The binder covers a patch of strands and adjoining loops on chloroplast translation initiation factor IF-1, where hydrophobic side chains sit beside exposed backbone. It is an antibody Fv, numbered sequentially along each chain, and its residues are marked VH or VL. Every structure and every verdict on binding here is computed, not measured.

Target: MKKQNLIDMEGTVTESLPNATFRACLDNGCQVLTHISGRMRRSYIRILPGDRVRVELSPYDLTKGRIIYRLRSRHTNNSQ

Starting design: VH: EVKLVESEGGLVQPGSSMKFSCTASGFTLRDELVAWVRQVPGKGLEWVANINQGTDKTDYLDSLKSRFIISRDNAKNILYLQMSSLKSEDTATYYCARRQIQINNLYWGQGTTLTVSS VL: DIVMTQSQKFMSTSVGDRVSVTCKASQNVYLFLAWYQQKPGQSPKALIYSASNRASGVPDRFTGSGSGTDFTLTINNVQSEDLAYFCQQQLKNPHTFGGGTKLEIK

The two are predicted to dock like this:
Amino acid sequence: MKKQNLIDMEGTVTESLPNATFRACLDNGCQVLTHISGRMRRSYIRILPGDRVRVELSPYDLTKGRIIYRLRSRHTNNSQ
Amino acid sequence: EVKLVESEGGLVQPGSSMKFSCTASGFTLRDELVAWVRQVPGKGLEWVANINQGTDKTDYLDSLKSRFIISRDNAKNILYLQMSSLKSEDTATYYCARRQIQINNLYWGQGTTLTVSS
Amino acid sequence: DIVMTQSQKFMSTSVGDRVSVTCKASQNVYLFLAWYQQKPGQSPKALIYSASNRASGVPDRFTGSGSGTDFTLTINNVQSEDLAYFCQQQLKNPHTFGGGTKLEIK
Repeated sequence: MKKQNLIDMEGTVTESLPNATFRACLDNGCQVLTHISGRMRRSYIRILPGDRVRVELSPYDLTKGRIIYRLRSRHTNNSQ
Repeated sequence: EVKLVESEGGLVQPGSSMKFSCTASGFTLRDELVAWVRQVPGKGLEWVANINQGTDKTDYLDSLKSRFIISRDNAKNILYLQMSSLKSEDTATYYCARRQIQINNLYWGQGTTLTVSS
Repeated sequence: DIVMTQSQKFMSTSVGDRVSVTCKASQNVYLFLAWYQQKPGQSPKALIYSASNRASGVPDRFTGSGSGTDFTLTINNVQSEDLAYFCQQQLKNPHTFGGGTKLEIK
């Protein structure tokens, strides 16, 4: 599957929310509401406030996105 | 009340260094994207450097990153711009600015003028 | 870097007129576009964010529109004063600005 019309940006998670959703501040200064990708969910990747992430944004709703990678964990002991 | 107050500008010779400070009140610098933006006389605005909210991640205009350093003192709520190897093209009014996370607009200081001339 | 072009450097107008200031991006910036107003001797002030949302305290005679590469600031009921208007893309650092458009009130 090819990504089309998606914006791929880095940011920092600022808040954990219910149902595997997260608020993130992108490097361009925008705040977005995100959820983790199905791949990350199947890999049991945990996302915590302070983590660096890569987010796909829809060009049709810039307030929402999908976390596709965890780039750097704020917590060095990221236990399950 | 939000305020951004830049330190005094100056006239310096090419090759000199200078440091601007920006004292913030009414908000916490660490909680917002903060930046330096300059306006060259008779020309447009140029984004110089920023520090992202909640982190120490910095970004610079590529042509300036070897000579300019942005930093902040969170305890004093002061944003700095250290400029070295100054050139005549660095002559500009420098604005301290912040971008509010919730409303995505810039709030600008009053600006401070740097003149780099022989 | 993303180049922002405001093709009209000066525009002559009269109080009460409707004017449109244009801004073109060198690549798709989606809705990541802001507009600022600058009066002589003052720092810029925010007008529009995310292409079409008015900043706090901005009257509704200012309207932002467009997406992608082509953006317009529409100013209804132009007020007296020489004023400059700048666009800025906010998609990527550096957040580049247009060269500005100055209204000249006759």

Initially, VL Tyr30 rests on target Ile7, while VL Leu31 and VL Phe32 meet target Leu62. VH Gln53, VH Arg99 and VH Ile101 lie along the target's Cys25–Gln31 stretch. Each mutant is compared with the parent sequence, meaning the best design so far.

## VL Y30L

What's the call on VL Y30L: keep, cut or indifferent?

Prediction: Cut; modelled binding worsens.

In CDR-L1, VL Tyr30 lies against target Ile7. Leucine is hydrophobic but shorter, so it may not reach as well. The mutant cannot be placed reliably on the target, which leaves that explanation tentative.

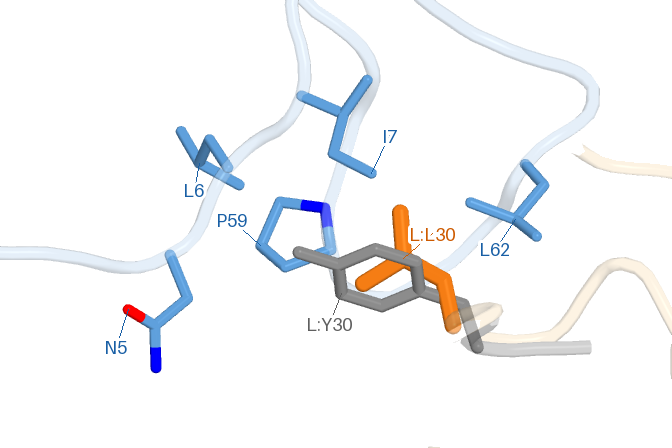
VL Y30L near target Ile7 and Leu62, with the old side chain gray, the new one orange and target residues blue. In every panel, a dashed line is a polar contact in that particular model; the text goes by what most predictions agree on, which may be fewer bonds.

## VH I101L and VL L91I

How does predicted affinity change with VH I101L and VL L91I?

Prediction: It holds steady.

Both CDR3 replacements merely move a side-chain branch. VH Leu101 loosens the contact with target Gln31, and VL Ile91 only grazes target Met9 and Asn28, as leucine does. VL Asn93 gains a hydrogen bond to the target's Asp27 backbone, but the parent sequence stays.

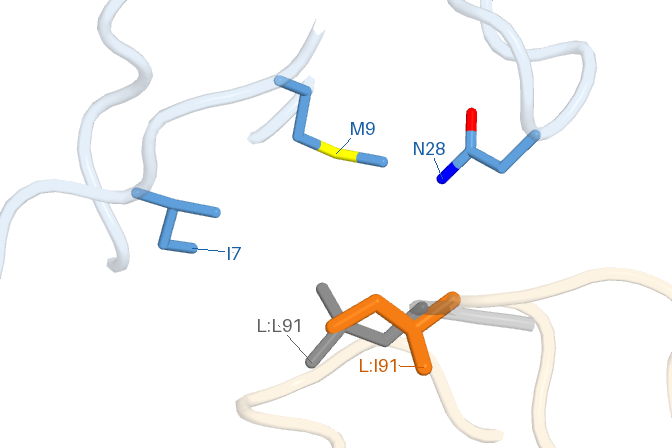
VL L91I beside target Ile7, Met9 and Asn28.

## VH L33E and VL Y30W

Is the modelled effect of VH L33E with VL Y30W enhancing, neutral or detrimental?

Prediction: Neutral.

VL Trp30 keeps the contact with target Ile7 and extends to Asn5, so a larger ring fits. In CDR-H1, VH Leu33 brushes target Asn28 and Gly29, and glutamate brushes only Gly29. Neither replacement is kept.

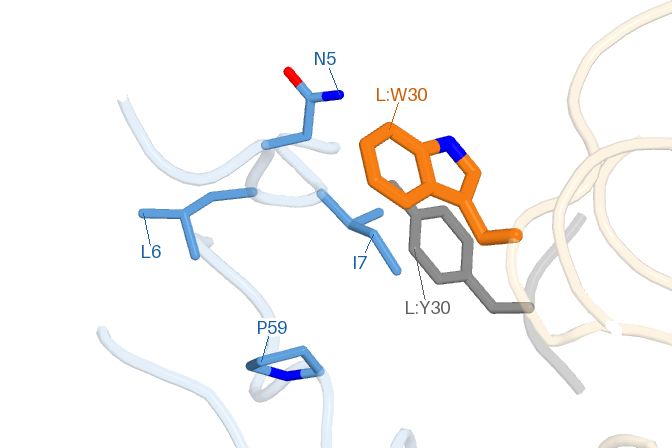
VL Y30W beside target Asn5, Leu6, Ile7 and Pro59.

## VL L31I and VL L91D

Are VL L31I and VL L91D tolerated without loss of predicted affinity?

Prediction: No, it falls sharply.

VL Leu31 normally contacts target Leu62, and VL Leu91 sits near target Met9. Putting a charge beside methionine could be costly, but no dependable pose emerges, and either replacement could be responsible.

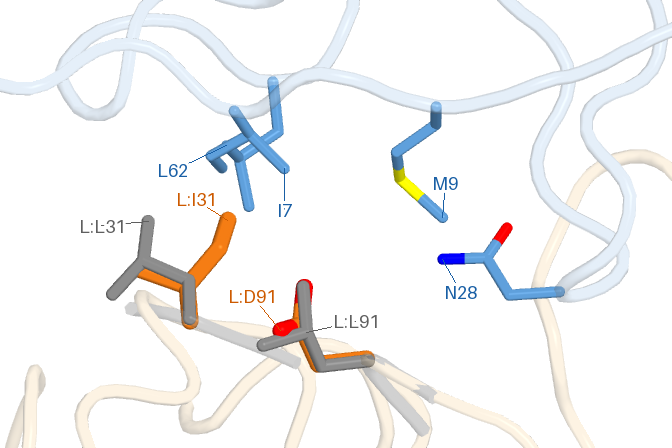
VL L91D and VL L31I, overlaid on the parent's pose, near target Met9, Asn28 and Leu62.

## VL L31Y

Should the VL L31Y mutant bind better or worse than the parent sequence?

Prediction: Neither; modelled binding is about the same.

Where leucine nestles against target Leu62, tyrosine just skims Pro59 and Leu62. VH Ile101 also loses target Gln31. Close packing at VL 31 seems dispensable, and the leucine stays.

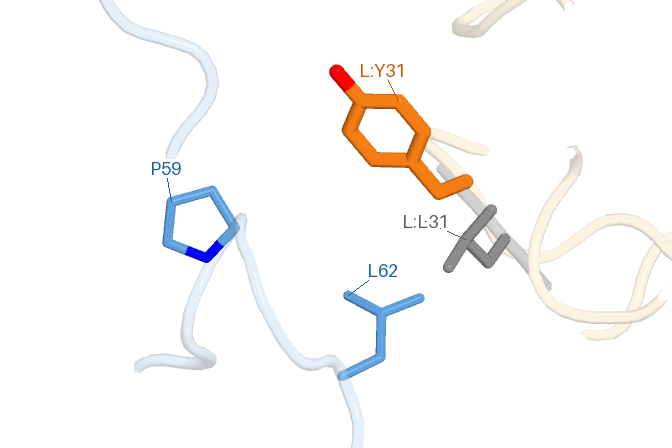
VL L31Y beside target Pro59 and Leu62.

## VL L91P

Does VL L91P leave binding intact?

Prediction: No, it impairs modelled binding.

VL Leu91 has only glancing contact with target Met9 and Asn28. Proline restricts the backbone and removes its NH, which may distort CDR-L3, though the pose is too uncertain to tell.

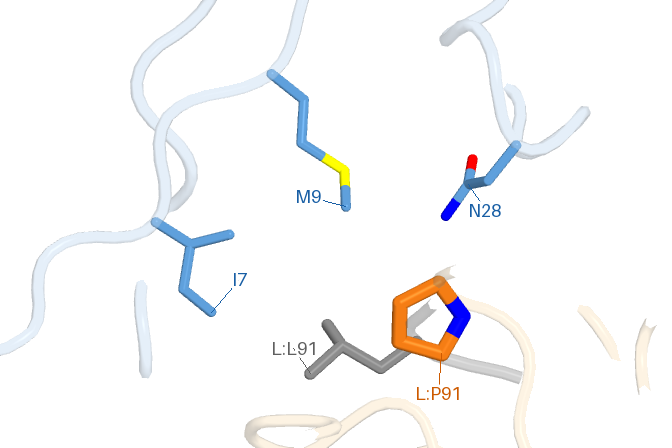
VL L91P near target Ile7, Met9 and Asn28.

## VH R99L

Keep, cut or indifferent on VH R99L?

Prediction: Keep; modelled binding improves.

In CDR-H3, VH Arg99 hydrogen-bonds to the target's Asn28 backbone and lies against Gly29. Leucine makes no lasting target contact. However, VH Gln102 now meets target Cys30 and VL Asn93 bonds to the Asp27 backbone, while VH Ile101 leaves Gln31. The benefit is probably indirect: removing a long, charged side chain may let the loops settle differently. This mutant becomes the parent sequence.

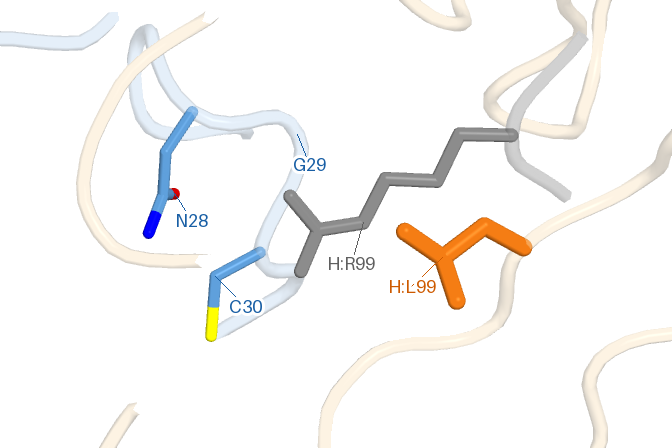
VH R99L near target Asn28, Gly29 and Cys30.

## VH I101M

What happens to predicted affinity with VH I101M?

Prediction: It stays level.

VH Ile101 now sits on target Gly29 and Cys30. Flexible methionine reaches Gln31 instead, and VL Phe32 picks up target Met9. This looks like an even trade, and isoleucine remains.

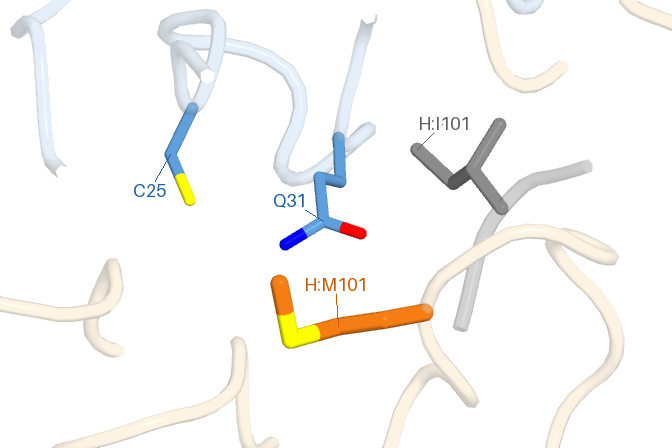
VH I101M near target Cys25 and Gln31, with the parent overlaid on the new pose.

## VH G54A and VL L91F

Are VH G54A and VL L91F together enhancing, neutral or detrimental?

Prediction: Enhancing for modelled affinity.

In CDR-H2, alanine puts a methyl group against target Cys25, where glycine has no steady contact. VL Phe91 trades a backbone hydrogen bond with target Asn28 for packing on Met9, a favorable kind of partner for an aromatic ring. VL Phe32 also meets Met9, and VH Asn52 bonds to the target's Leu26 backbone. The credit cannot be divided, and both replacements carry forward.

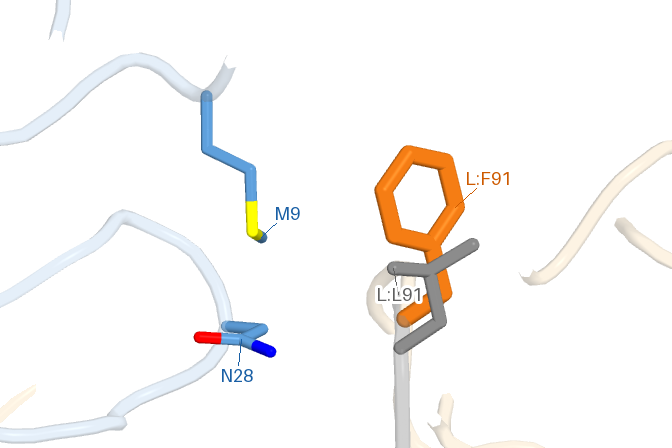
VL L91F beside target Met9 and Asn28.

## VL Y30K and VL F32L

Can the binder take VL Y30K and VL F32L without losing predicted affinity?

Prediction: Yes, it is unchanged.

VL Lys30 swaps tyrosine's contact with target Ile7 for a salt bridge and a backbone hydrogen bond to Asp8. VL Leu32 retains target Ile7 and Met9 but drops Cys30 and Leu62. The pose shifts: VH Asn52 loses its bonds to target Leu26 and Asp27, while VH Gln53 bonds to the Gly29 and Gln31 backbone. Gains and losses apparently cancel, so the parent sequence stands.

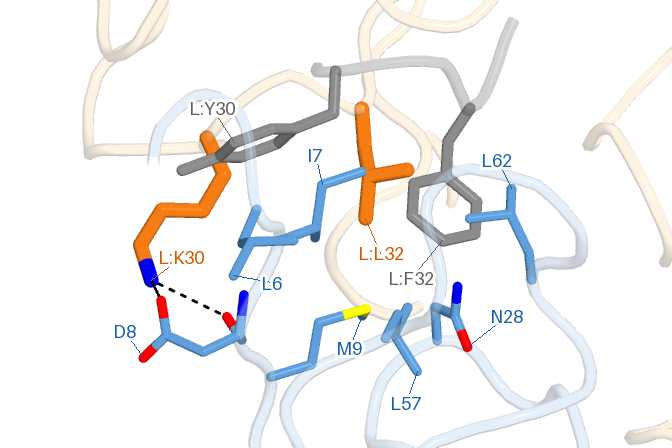
VL F32L and VL Y30K near target Ile7, Asp8, Met9 and Leu62.

## VH N52S and VH I101F

Is a mutant with VH N52S and VH I101F expected to bind better or worse?

Prediction: Worse; modelled binding drops.

VH Asn52 hydrogen-bonds to the backbone of target Leu26 and Asp27, and the shorter serine loses that hold. VH Phe101 lands on target Gln31 instead of Asn28, Gly29 and Cys30, while VH Gln102 loses Cys30 and Gln31. The missing asparagine bonds are a plausible cause, but the phenylalanine may contribute.

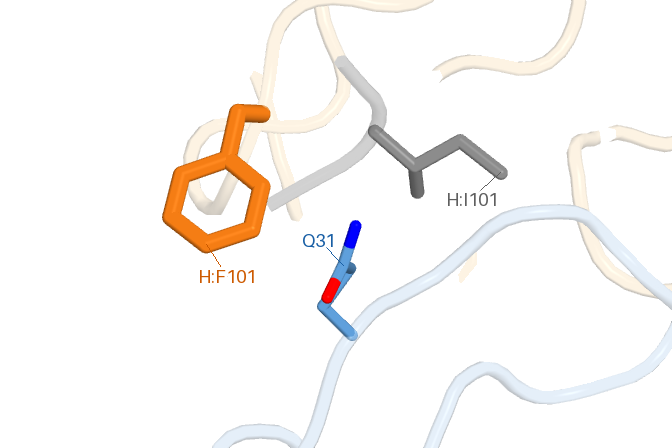
VH I101F near target Gln31, with the parent overlaid on the new pose.

## VH Q53D and VL F91M

Does binding survive VH Q53D with VL F91M intact?

Prediction: No, modelled binding is badly impaired.

VH Asp53 still touches target Cys25 but loses glutamine's hydrogen bond to the Gly29 backbone, which aspartate cannot donate. VH Asn52 lets go of target Leu26, and VH Ala54 of Cys25. VL Met91 keeps the contact with target Met9. The disruption points toward CDR-H2, although losing the VL ring could also matter.

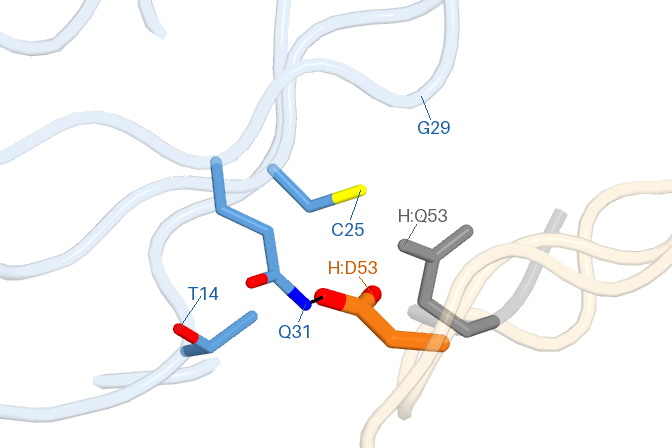
VH Q53D among target Thr14, Cys25, Gly29 and Gln31.

## VH Q102S and VL F91Y

What's the verdict on VH Q102S with VL F91Y: keep, cut or indifferent?

Prediction: Indifferent; modelled binding is flat.

VH Gln102 contacts target Cys30, Leu62 and Thr63 and bonds to the Gln31 and Leu62 backbone. Serine merely grazes Thr63. VL Tyr91 preserves the packing on target Met9 and adds a backbone hydrogen bond with Asn28. Either that compensates or the glutamine matters less than its contacts suggest. Neither replacement is adopted.

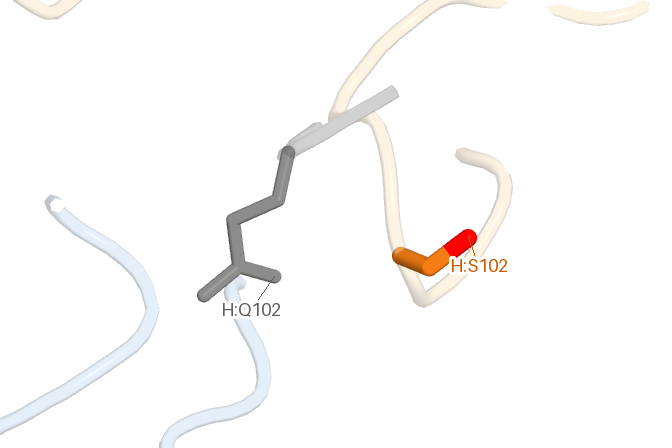
VH Q102S, with the parent overlaid on the new pose and no target residue close enough to draw.

## VH D31N and VL F32N

How does predicted affinity respond to VH D31N and VL F32N?

Prediction: It falls steeply.

VL Phe32 spans target Ile7, Met9, Cys30 and Leu62, whereas small, polar asparagine hardly reaches Ile7 and Leu62. In CDR-H1, VH Asn31 loses the parent's backbone hydrogen bond with target Gln31, and CDR-H3 contacts rearrange. Uncovering the hydrophobic patch is the likelier cause, though the pairing prevents certainty.

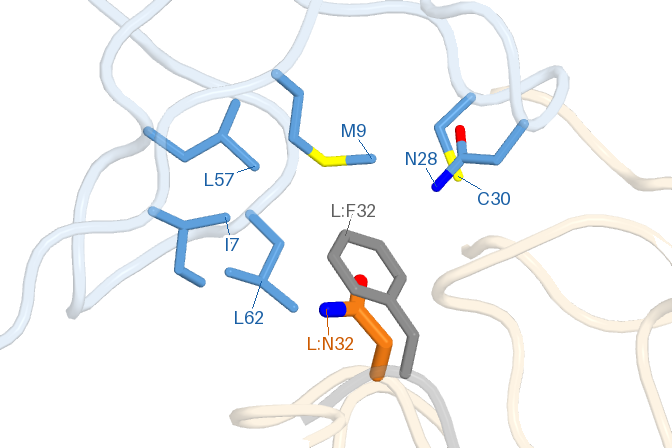
VL F32N facing target Ile7, Met9, Cys30 and Leu62.

## VH N52D

Does VH N52D count as enhancing, neutral or detrimental?

Prediction: Detrimental to modelled affinity.

Asparagine's amide can donate hydrogen bonds to the backbone of target Leu26 and Asp27. Aspartate has a similar shape but no donor, and it brings a negative charge close to Asp27. Lost bonds and repulsion probably both count, and the loss of bonds fits the serine mutant too.

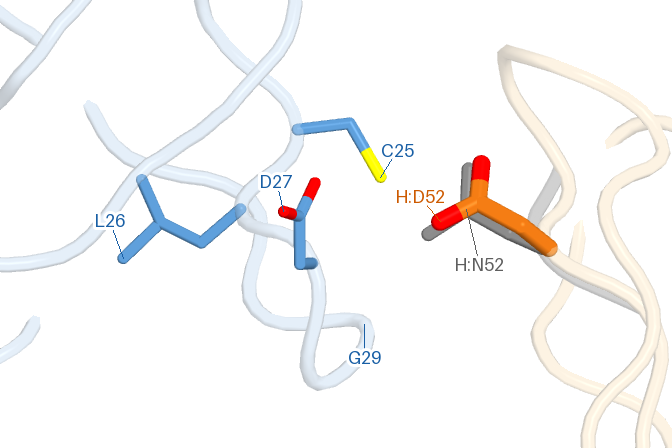
VH N52D beside target Cys25, Leu26, Asp27 and Gly29.

## VH I101N and VH Q102P

Are VH I101N and VH Q102P tolerated?

Prediction: Yes, with modelled affinity unchanged.

VH Asn101 moves from target Asn28, Gly29 and Cys30 to Gln31. VH Pro102 gives up glutamine's network and just brushes target Thr63. Meanwhile VH Asn104 reaches target Cys30, VH Ala54 reaches Thr12 and VL Leu31 reaches Leu62, perhaps compensating. This part of CDR-H3 seems forgiving, but the parent sequence is retained.

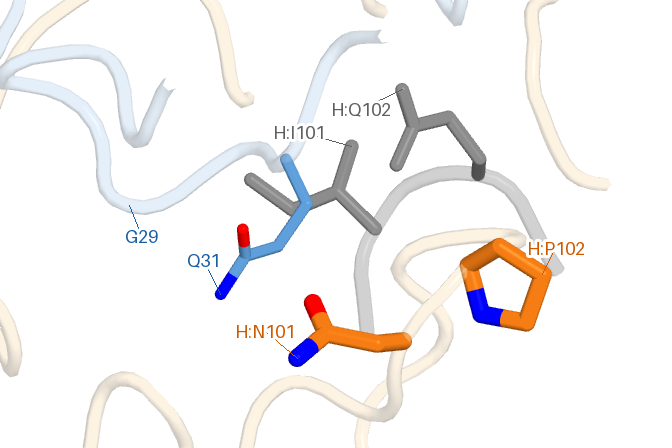
VH Q102P and VH I101N near target Gly29 and Gln31, with the parent overlaid on the new pose.

## VH L33F and VH Q102T

Would a mutant with VH L33F and VH Q102T bind better or worse than the parent sequence?

Prediction: Better; modelled binding improves.

VH Phe33 lies against target Asn28 and Gly29, which leucine only brushes. Glycine leaves the backbone exposed, which may suit a flat ring. VH Thr102 keeps target Leu62 and Thr63 but sheds Cys30 and glutamine's hydrogen bonds. VH Ala54 gains target Thr12 and VL Leu31 gains Leu62, while the bonds from VH Asp31 and VH Gln53 disappear. Neither replacement is tested alone, and both are kept.

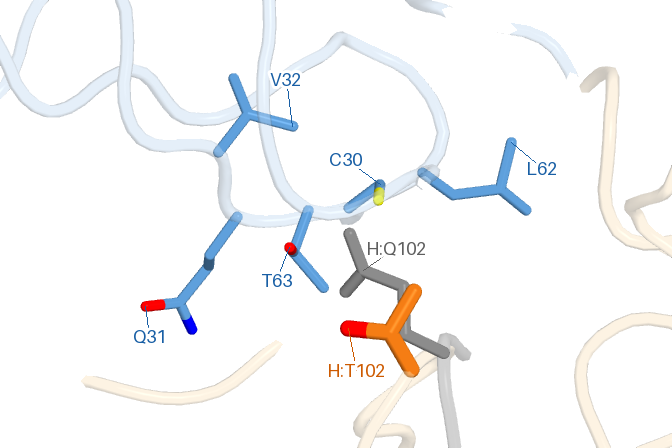
VH Q102T near target Cys30, Gln31, Leu62 and Thr63.

## VH R30K and VL N93P

Do VH R30K and VL N93P leave binding intact?

Prediction: Yes, modelled binding is essentially untouched.

Neither arginine nor lysine at VH 30 holds a contact with the target. VL Pro93 replaces a hydrogen bond to the target's Asp27 backbone with packing on Asp27 and Asn28. VH Thr102 loses target Thr63 and VL Leu31 loses Leu62. With no net gain, the parent sequence stays.

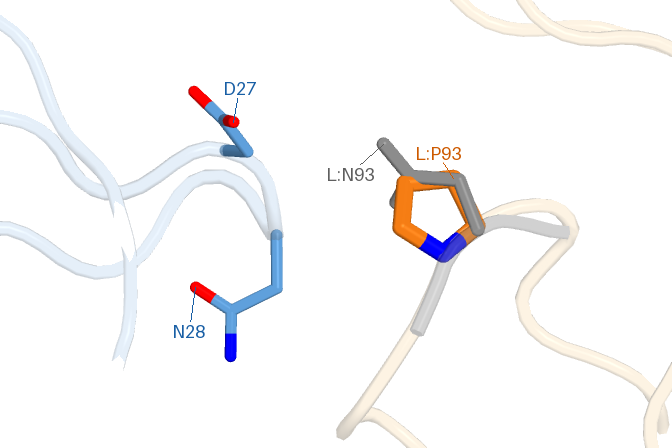
VL N93P beside target Asp27 and Asn28.

## What this target wants

The best design carries VH L33F, G54A, R99L and Q102T, plus VL L91F. It is predicted to bind far better than the starting design, with a confidently modelled interface.

Final design: VH: EVKLVESEGGLVQPGSSMKFSCTASGFTLRDEFVAWVRQVPGKGLEWVANINQATDKTDYLDSLKSRFIISRDNAKNILYLQMSSLKSEDTATYYCARLQITINNLYWGQGTTLTVSS VL: DIVMTQSQKFMSTSVGDRVSVTCKASQNVYLFLAWYQQKPGQSPKALIYSASNRASGVPDRFTGSGSGTDFTLTINNVQSEDLAYFCQQQFKNPHTFGGGTKLEIK

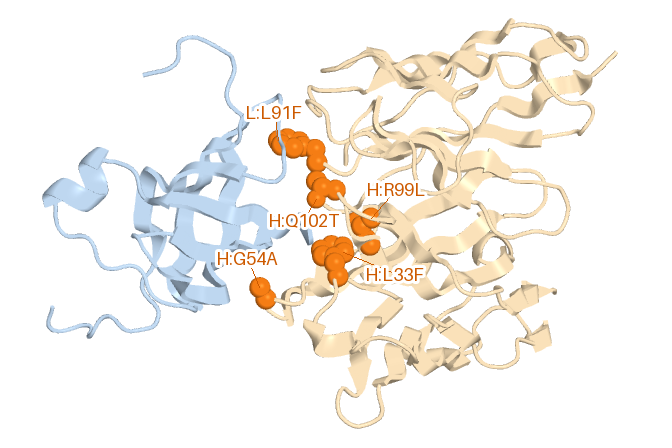
The final complex, with the target pale blue, the binder pale orange and side chains that differ from the start as orange spheres.

The predictions favor hydrophobic cover over target Ile7, Met9, Cys30 and Leu62. That means phenylalanine at VL 32, an aromatic ring at VL 91, and a far-reaching side chain at VL 30, where tryptophan and lysine are tolerated in paired mutants.

Along the target's Cys25–Gly29 stretch, they favor the hydrogen-bond donor VH Asn52, an uncharged VH Gln53, a small VH Ala54 and a flat VH Phe33. VL Gln90, VL Asn93 and VL His95 add hydrogen bonds around target Asp27 and Asn28. VH 99 does better as leucine than as arginine despite losing direct contact, while VH 101 and VH 102 accept varied side chains.

The clearest replacements to avoid are aspartate at VH 52, leucine at VL 30 and proline at VL 91, each predicted to weaken binding on its own. Aspartate at VH 53 or VL 91 and asparagine at VL 32 are also suspect, though that evidence comes only from paired replacements.